# Designing a minibinder against NAD+ kinase

The surface the binder covers is an exposed β-strand at the start of the target chain, together with the helices and loops on either side. The target is NAD+ kinase from Eurotiomycetes fungi, possibly a single domain of it, and the binder is a 63-residue miniprotein.

Target sequence: MVVTLGGDGTILRASSLFATCHNVPPMLSFSMGTLGFLGEWKFDEYKRAFREVYMSGSVAGDRTPVLDNVQSAVADEEVESQMGPTGWSSVRGKSMGSTRGARILMRNRLRVGLFTPDGELVNTPTNGNMADIEGPNGRVYAMNEVLIHRGKEPHLAVLDVFVGGRFLTEAVADGMIVSTPTGSTAYSLSSGGSIVHPLVPSLLLTPVCARSLSFRPLVLPSSTPITLRLSPKNRGREVEVSIDGKNMGQGMAVGMEVRVWDEEIRHGKNDWRGGVPCVMRRTIGVTDDGFVGGLNSLLKFNYPFGAD

Starting binder: MLDPDEIEFLKAPPEKSDGGIILVFIEFPDNRFIIVFDGDDPEPSRKFLDLIVEFLEEFDELR

The predicted pose of the binder on its target:
């Protein structure tokens, strides 16, 4: 189990430790201040939160695969106390009895590969310095986004954009973001992208300071493969590639491609693969996932004029 | 009851950030915990560690 003490940035950093791993441990996250978008618990709840999660499951190291089972096998727990089975999962606890369980939000990731002009996958580890021993070779996972950016190059990046295997457009911009719904409140938001609820099965394609105002951010089905190719028209030698705010170290040269897919989430009885399992705050009488609270706090929708 | 010598703590140094990220790896016979901090104050992590120890002592008594 991973425990984060901080905010959304701490959760992102913790998830980046598993950027090359298909199997991510459950995350129990605490805010030390203002609650963010990622469903953190208030730290003063830490005793209750830990008991709810750890006593809710087998403490003897039993890793029951709960996500697919929760959708199909958890009806008695869900009927009694939950927000409903629509994209939410419950983990049963020994000390909580059969009537209570921890709530898990499975956050989708992007699967990202860098390819040579000849179509060969570049083995580019993240700053976590781990090979993906459980997943496809040389690929990394992003919880928030992959960013292609000109960096220090004085000329705009020139990218050929492919959506669903079809050429969409030539993008001339500072960069391009492919984001998850989780990442919609991060760099994509700052670049004009929409805020997307984590339960919406989508991805976002958001240009960074595009030369053409006609290139609007896109929200696409999560299953839509995206290819970004550095055009021969690009004046610089390469552009930077970052995953979840960390530079991949390997630049993208002309004719190279970043290919992006939805992470495949698989369920077996004892073998969970894919996604980031986030333990959600469970408060009796509260029906939200902390998303609305995050909007109010971060974007100041309900703050009085001059309160900032 | 857990002996202090049976509790192994692997503390990573603060990460490269203004607030620092502290990684504490906690390995028990049956379980592994990774605690990730964002900040200079280690007190929240100590409280959480104390809770884990208290929980394991209660669990051992229930055996």
């Amino acid at each position: 189990m991973v425990v984060t003490l901080g905010g959304d940035g701490t959760i992102l950093r913790a998830s980046s430790l598993f950027a090359t791993c298909h199997n991510v441990p459950p995350m129990l996250s605490f805010s030390m201040g203002t609650l963010g978008f990622l469903g953190e618990w208030k730290f003063d709840e830490y005793k209750r939160a830990f008991r709810e999660v750890y006593m809710s499951g087998s403490v003897a190291g039993d890793r029951t695969p709960v996500l697919d089972n929760v959708q199909s096998a958890v009806a008695d727990e869900e009927v009694e106390s939950q927000m409903g089975p629509t994209g939410w999962s419950s983990v049963r606890g020994k000390s909580m009895g059969s009537t209570r369980g921890a709530r898990i939000l499975m956050r989708n990731r992007l699967r990202v590969g860098l390819f040579t002009p000849d179509g060969e996958l570049v083995n580019t580890p993240t700053n976590g310095n781990m090979a993906d021993i459980e997943g496809p070779n040389g690929r990394v996972y992003a919880m928030n986004e992959v960013l292609i950016h000109r960096g220090k190059e004085p000329h705009l990046a020139v990218l050929d954009v492919f959506v669903g295997g079809r050429f969409l457009t030539e993008a001339v911009a500072d960069g391009m973001i492919v984001s998850t719904p989780t990442g919609s409140t991060a760099y994509s938001l700052s670049s004009g992208g929409s805020i997307v609820h984590p339960l919406v099965p989508s991805l976002l394609l958001t240009p960074v300071c595009a030369r053409s105002l006609s290139f609007r951010p896109l929200v696409l089905p999560s299953s839509t493969p995206i290819t970004l190719r550095l055009s021969p028209k690009n004046r610089g030698r390469e552009v930077e590639v970052s995953i979840d705010g960390k530079n991949m170290g390997q630049g993208m040269a002309v004719g190279m491609e970043v290919r992006v897919w939805d992470e495949e989430i698989r369920h077996g009885k004892n073998d969970w693969r894919g996604g980031v399992p986030c333990v959600m705050r469970r408060t009796i009488g509260v029906t939200d996932d902390g998303f609305v609270g995050g909007l109010n706090s971060l974007l100041k929708f309900n703050y009085p004029f001059g309160a900032d | 009851m857990l002996d202090p010598d049976e509790i192994e703590f692997l503390k990573a140094p603060p990460e490269k950030s203004d607030g620092g990220i502290i990684l504490v790896f906690i390995e028990f016979p049956d379980n592994r915990f990774i605690i990730v901090f964002d900040g200079d104050d280690p007190e929240p992590s100590r409280k959480f560690l104390d809770l884990i120890v208290e929980f394991l002592e209660e669990f051992d008594e229930l055996r």

Nothing here is measured by experiment: all structures and effects on binding are computational predictions. Each variant is built on the incumbent, the best design so far, and compared with it. The first incumbent is the starting binder, which cannot be placed reliably on the target.

## L51V

The L51V variant ranks better and becomes the incumbent. The binder now has a credible pose, with V51 in its second helix resting against the target's F43 and Y46. The shorter side chain may fit these rings more easily, though there is no reliable leucine pose for comparison.

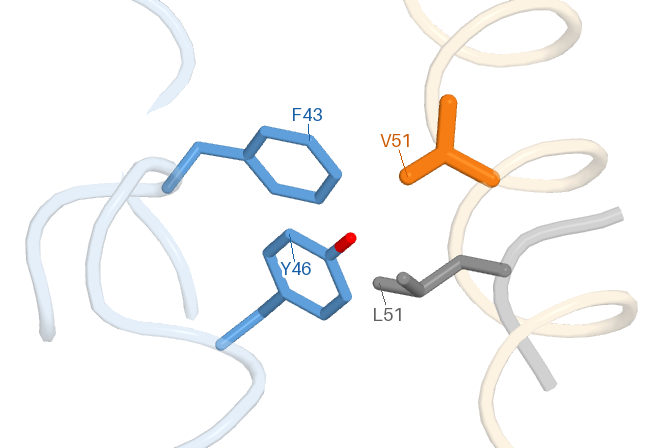
L51V beside target F43 and Y46, with the old binder overlaid on the new pose; the old side chain is gray, the new one orange and target residues blue. These views use one predicted model apiece and draw its polar contacts as dashes; the discussion ignores those that don't recur across predictions.

## N31E/D60H

Together, N31E and D60H are expected to enhance affinity, and both are kept. On the binder's third strand, E31 still lies against target Y54 but lacks the asparagine's hydrogen bond. Position 60, in the second helix, makes no stable contact either way. Elsewhere, binder D38 gains a salt bridge to target R13, which may help, but neither swap can be credited alone.

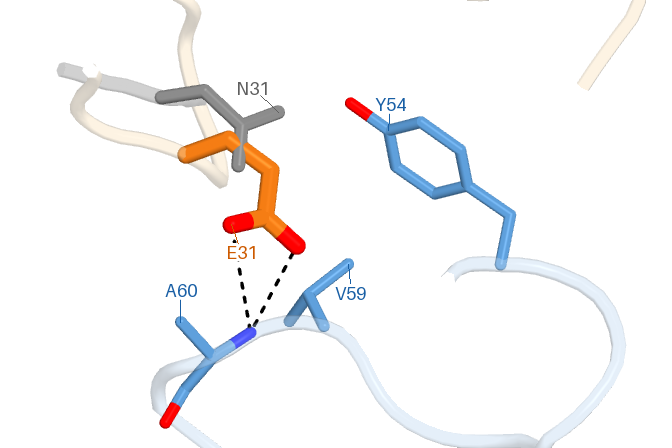
N31E near target Y54, V59 and A60.

## S45Y/F48Q

With S45Y/F48Q the design ranks worse. Both positions are in the second helix. S45 sits against target L5, whereas tyrosine finds no lasting partner; residue 48 keeps target F43 but exchanges M32 for L5. The binder shifts, losing the D38 salt bridge and the contact between its L56 and target F50. Either swap could be responsible.

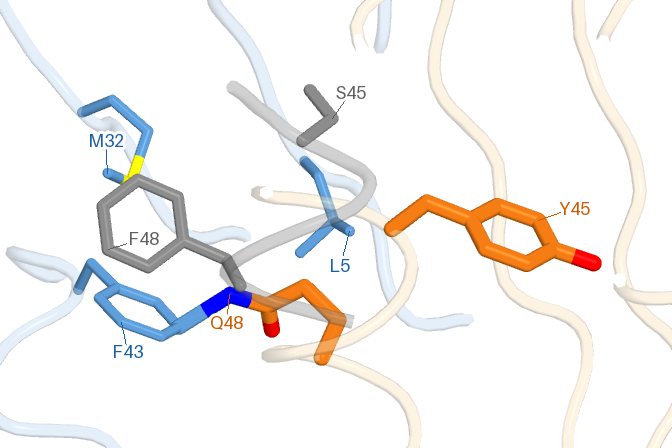
S45Y and F48Q with target L5, M32 and F43.

## S17L

S17L is expected to reduce affinity. Neither side chain at this first-strand position holds a target contact, so the effect seems indirect. The backbone hydrogen bond to target R13 moves from binder G19 to D18, binder I21 leaves target L17, and the D38 salt bridge disappears.

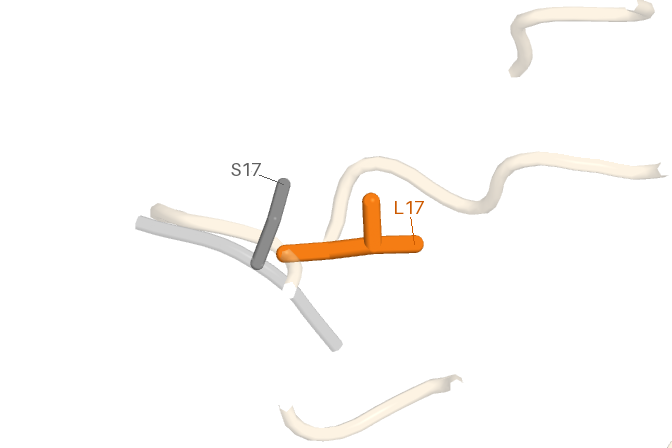
S17L, with no target residue near enough to draw.

## M1Q/F55R

The pair M1Q/F55R ranks below the incumbent. The binder's first residue has no steady partner before or after. In the second helix, R55 meets the same target residues as phenylalanine, Y46, K47 and F50, but brings a positive charge close to K47, and the pose shifts. Repulsion is a plausible cause, though this swap is not tested alone.

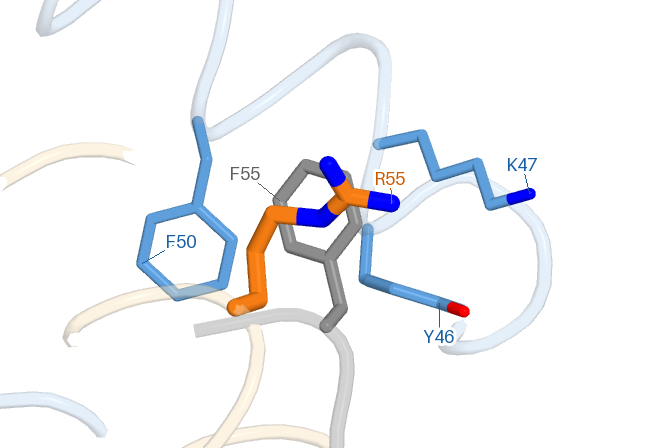
F55R among target Y46, K47 and F50.

## F33K/L49M

F33K/L49M ranks far worse, and no reliable pose remains. In the incumbent, F33 on the third strand lies against target M1 and Y54, while L49 in the second helix only grazes target L5. Putting a charge in place of a packed ring is the likelier problem, although L49M may contribute.

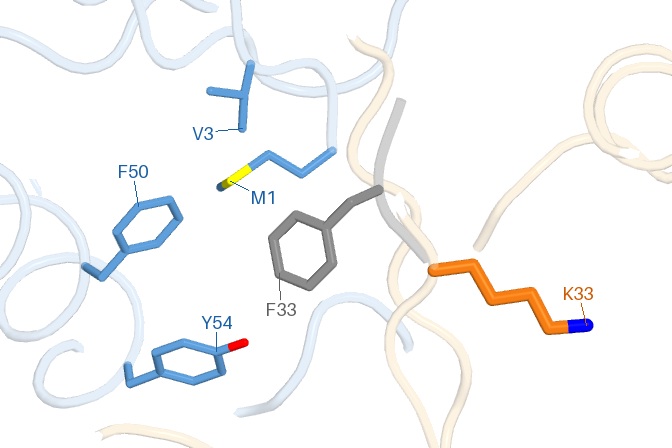
F33K overlaid on the incumbent's pose, with target M1, V3, F50 and Y54.

## E31D/F48M

Affinity is expected to fall with E31D/F48M. D31 adds a hydrogen bond to target Y54, and M48 leaves target M32 and F43 for V3, F30, Y46 and F50. As the binder moves, other contacts form, but its I21, S45 and F55 lose target L17, L5 and Y46 respectively. The new contacts apparently do not repay the displaced ones.

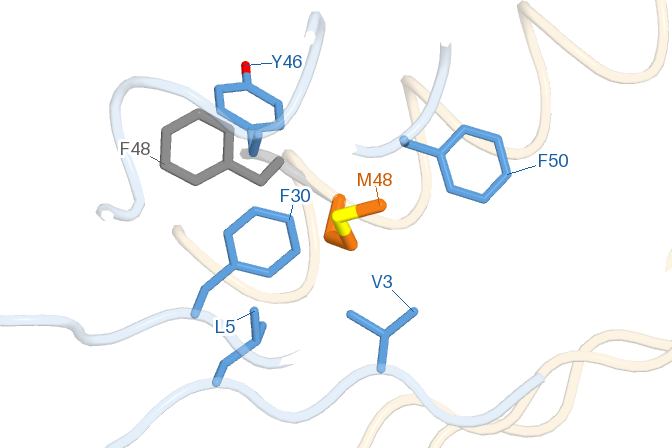
F48M with target V3, L5, F30, Y46 and F50, the old binder overlaid on the new pose.

## S45Y

On its own, S45Y ranks worse. Tyrosine merely brushes target L5, against which serine fits. The pose shifts, and despite some new packing, binder G19 and D38 lose their bonds to target R13 and I21 loses target L17. The ring may be too bulky here, which could also account for the S45Y/F48Q result.

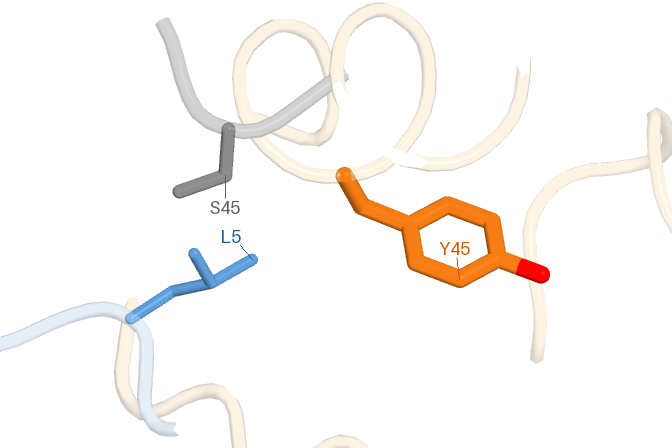
S45Y beside target L5, the old binder overlaid on the new pose.

## G19N/L56E

The G19N/L56E variant is expected to reduce affinity. In a binder loop, N19 retains the backbone hydrogen bond to target R13 and adds packing there. In the second helix, E56 hydrogen-bonds to target Y54 but gives up leucine's contact with F50. The pose shifts, and binder I21, S45 and F48 lose contacts. A carboxylate probably suits this aromatic patch poorly, though the swaps are not separated.

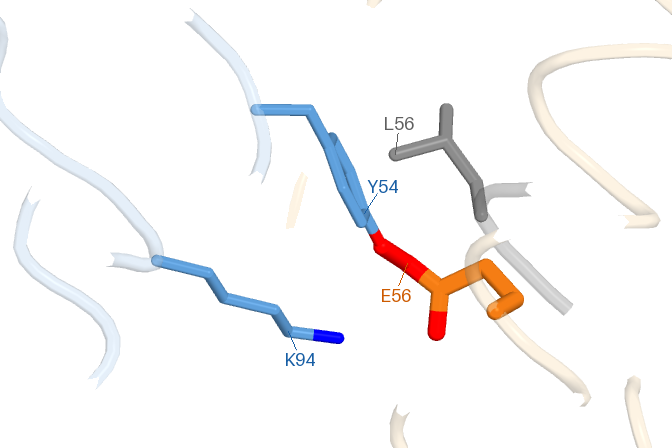
L56E with target Y54 and K94, the old binder overlaid on the new pose.

## L56G

L56G ranks far worse and leaves the binder without a dependable pose. Glycine removes the side chain that spans target F50 and Y54, and it also tends to destabilize helices. Read alongside L56E, this suggests that the position needs hydrophobic bulk.

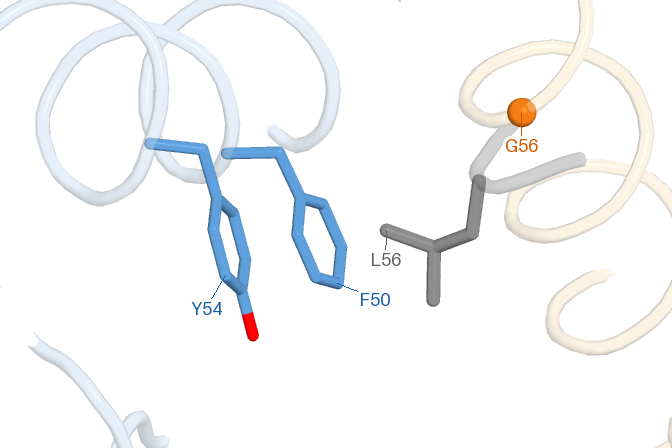
L56G beside target F50 and Y54.

## L2R/F55Y

L2R/F55Y ranks about level with the incumbent and is not adopted. Position 2, in the binder's opening loop, has no stable contact in either form. Y55 preserves the packing on target Y46, K47 and F50, so a neutral ring seems acceptable with or without a hydroxyl.

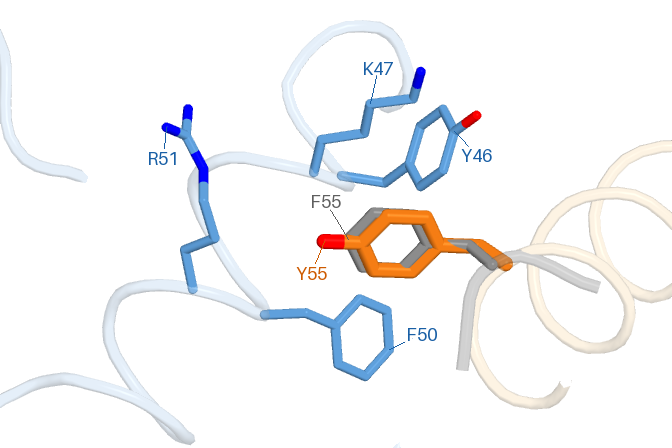
F55Y with target Y46, K47, F50 and R51.

## I7L/R32W

I7L/R32W is expected to enhance affinity and becomes the incumbent. Position 7, in the first helix, stays out of steady contact. On the third strand, W32 keeps the backbone pairing with target M1 and adds packing on P25, while binder L2 settles onto target F18 and P25. This nonpolar cluster may explain the gain, though I7L could share in it. The D38 salt bridge is lost, so it appears dispensable.

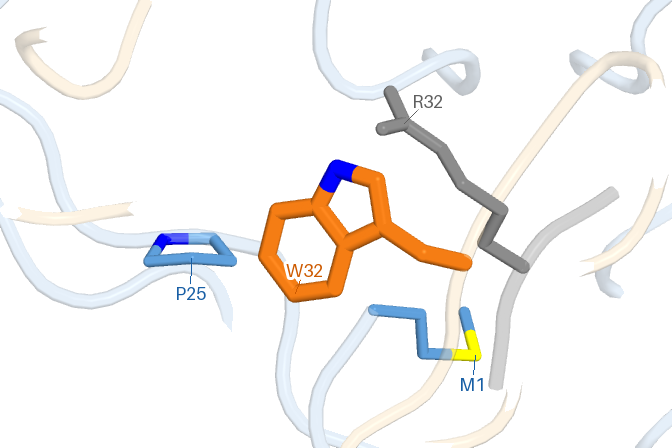
R32W with target M1 and P25.

## L10V/F33D

The ranking is far worse for L10V/F33D, and the binder adopts a different pose. L10, in the first helix, packs against target F18 and M130, and F33 against target M1; neither replacement holds any contact. Valine may be too short, and aspartate is a poor match for methionine. Both charged swaps at 33 accompany large losses, but neither is isolated.

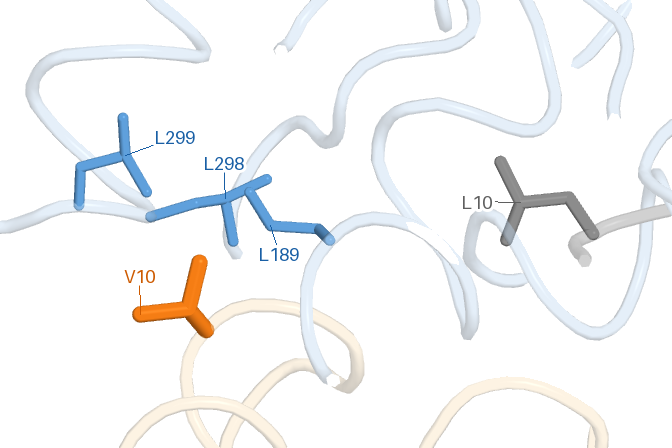
L10V with target L189, L298 and L299, the old binder overlaid on the new pose.

## L10Y/S45V

L10Y/S45V also ranks far worse. Y10 loses target F18 and M130, and V45 scarcely reaches target L5. In the shifted pose, binder D18 gains a salt bridge to target R13, but G19 loses its hydrogen bond there and L2 leaves F18 and P25. Neither a smaller nor a larger residue keeps leucine's contacts at 10, suggesting that shape matters.

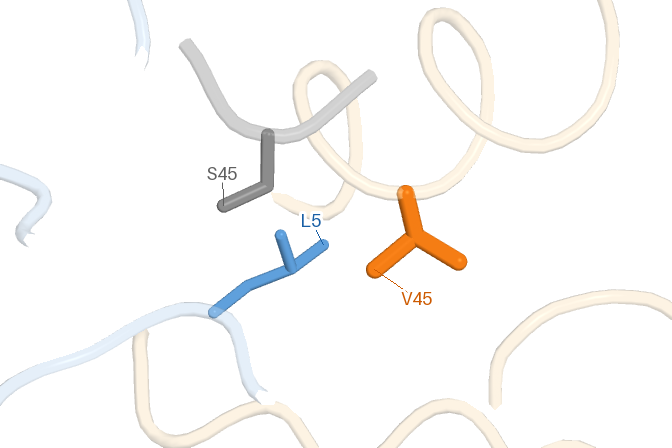
S45V beside target L5, the old binder overlaid on the new pose.

## E6Q/E31T

Expected affinity is essentially unchanged by E6Q/E31T, so the incumbent stays. In the first helix, Q6 keeps target C21 and adds M130 and I133. T31 gives up the packing and hydrogen bond that E31 makes with target Y54 in this incumbent, and binder H60 loses a contact with Y54 too. The changes may cancel, or each may matter little.

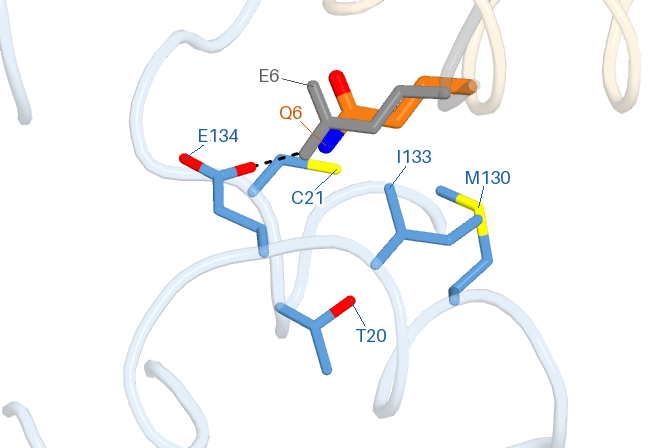
E6Q with target T20, C21, M130, I133 and E134.

## F48Q/F59Y

F48Q/F59Y ranks better, and both swaps are carried forward. Q48 keeps target F43 but loses M32. Further along the second helix, Y59 lies on target Y54 as phenylalanine does, while binder H60 loses that contact. These contacts do not explain the gain. Still, F48Q is tolerated in this setting, consistent with S45Y causing the earlier loss when the two are paired.

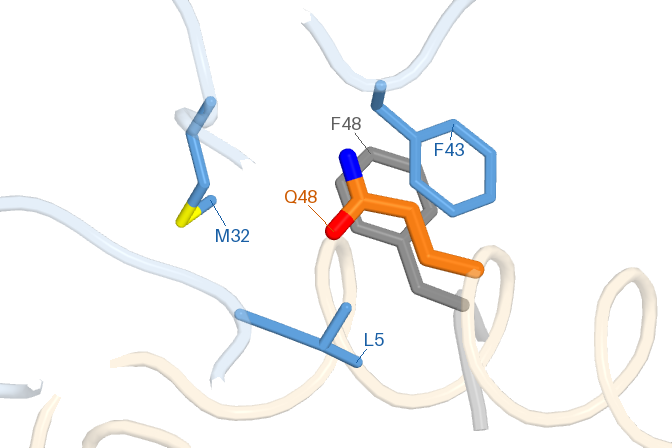
F48Q with target L5, M32 and F43.

## S17L/S45Y

Combining S17L and S45Y is expected to reduce affinity greatly. Binder L17 just grazes the target's L17, Y45 packs on target L5 and M32, and binder I52 gains L5, while L2 loses target P25. The added contacts give little hint of so large a drop, but each swap also ranks worse alone on an earlier incumbent.

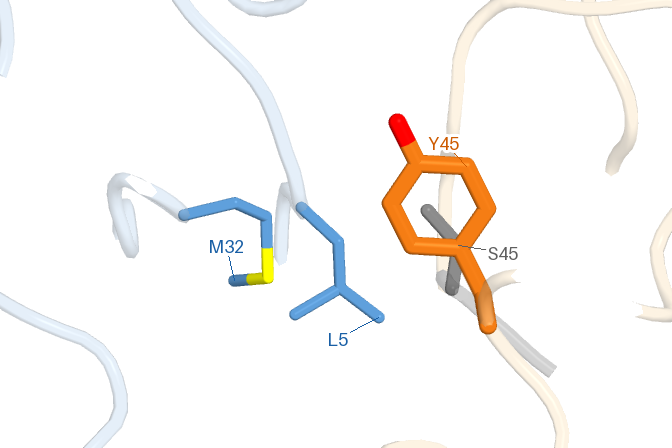
S45Y with target L5 and M32.

## The best design

The best design carries I7L/N31E/R32W/F48Q/L51V/F59Y/D60H. It ranks far better than the start, and its interface is predicted with confidence.

Final binder: MLDPDELEFLKAPPEKSDGGIILVFIEFPDEWFIIVFDGDDPEPSRKQLDVIVEFLEEYHELR

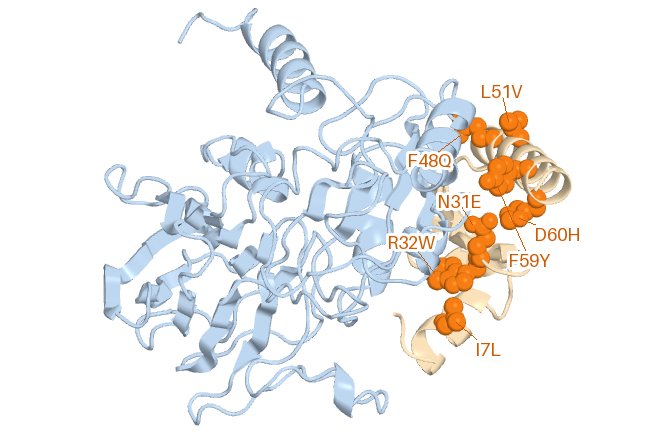
The whole final complex, with the target pale blue, the binder pale orange and side chains that differ from the start as orange spheres.

## What this target wants

The predictions favor a binder strand that pairs with the target's exposed one. Binder W32, I34 and V36 make backbone hydrogen bonds along target M1, V3 and L5, and the hydrophobic F33, I35 and F37 cover those same residues. Nearby, leucines at binder positions 2 and 10 meet target F18, and L2 and W32 meet P25.

Along the second helix, the models favor nonpolar side chains facing target F43, Y46, F50 and Y54: a compact valine at 51, isoleucine at 52, a neutral aromatic ring at 55, leucine at 56 and an aromatic at 59. Position 48 can accept glutamine. Polar contacts complete the edges, with the binder's G19 backbone bonding to target R13 and its D30 and E31 pairing with target R92.

The predictions argue against glycine at binder position 56, leucine at 17 and tyrosine in place of the small serine at 45. With less certainty, because the swaps come in pairs, they also disfavor charge at 33 or 56, positive charge at 55 beside target K47, and resizing L10.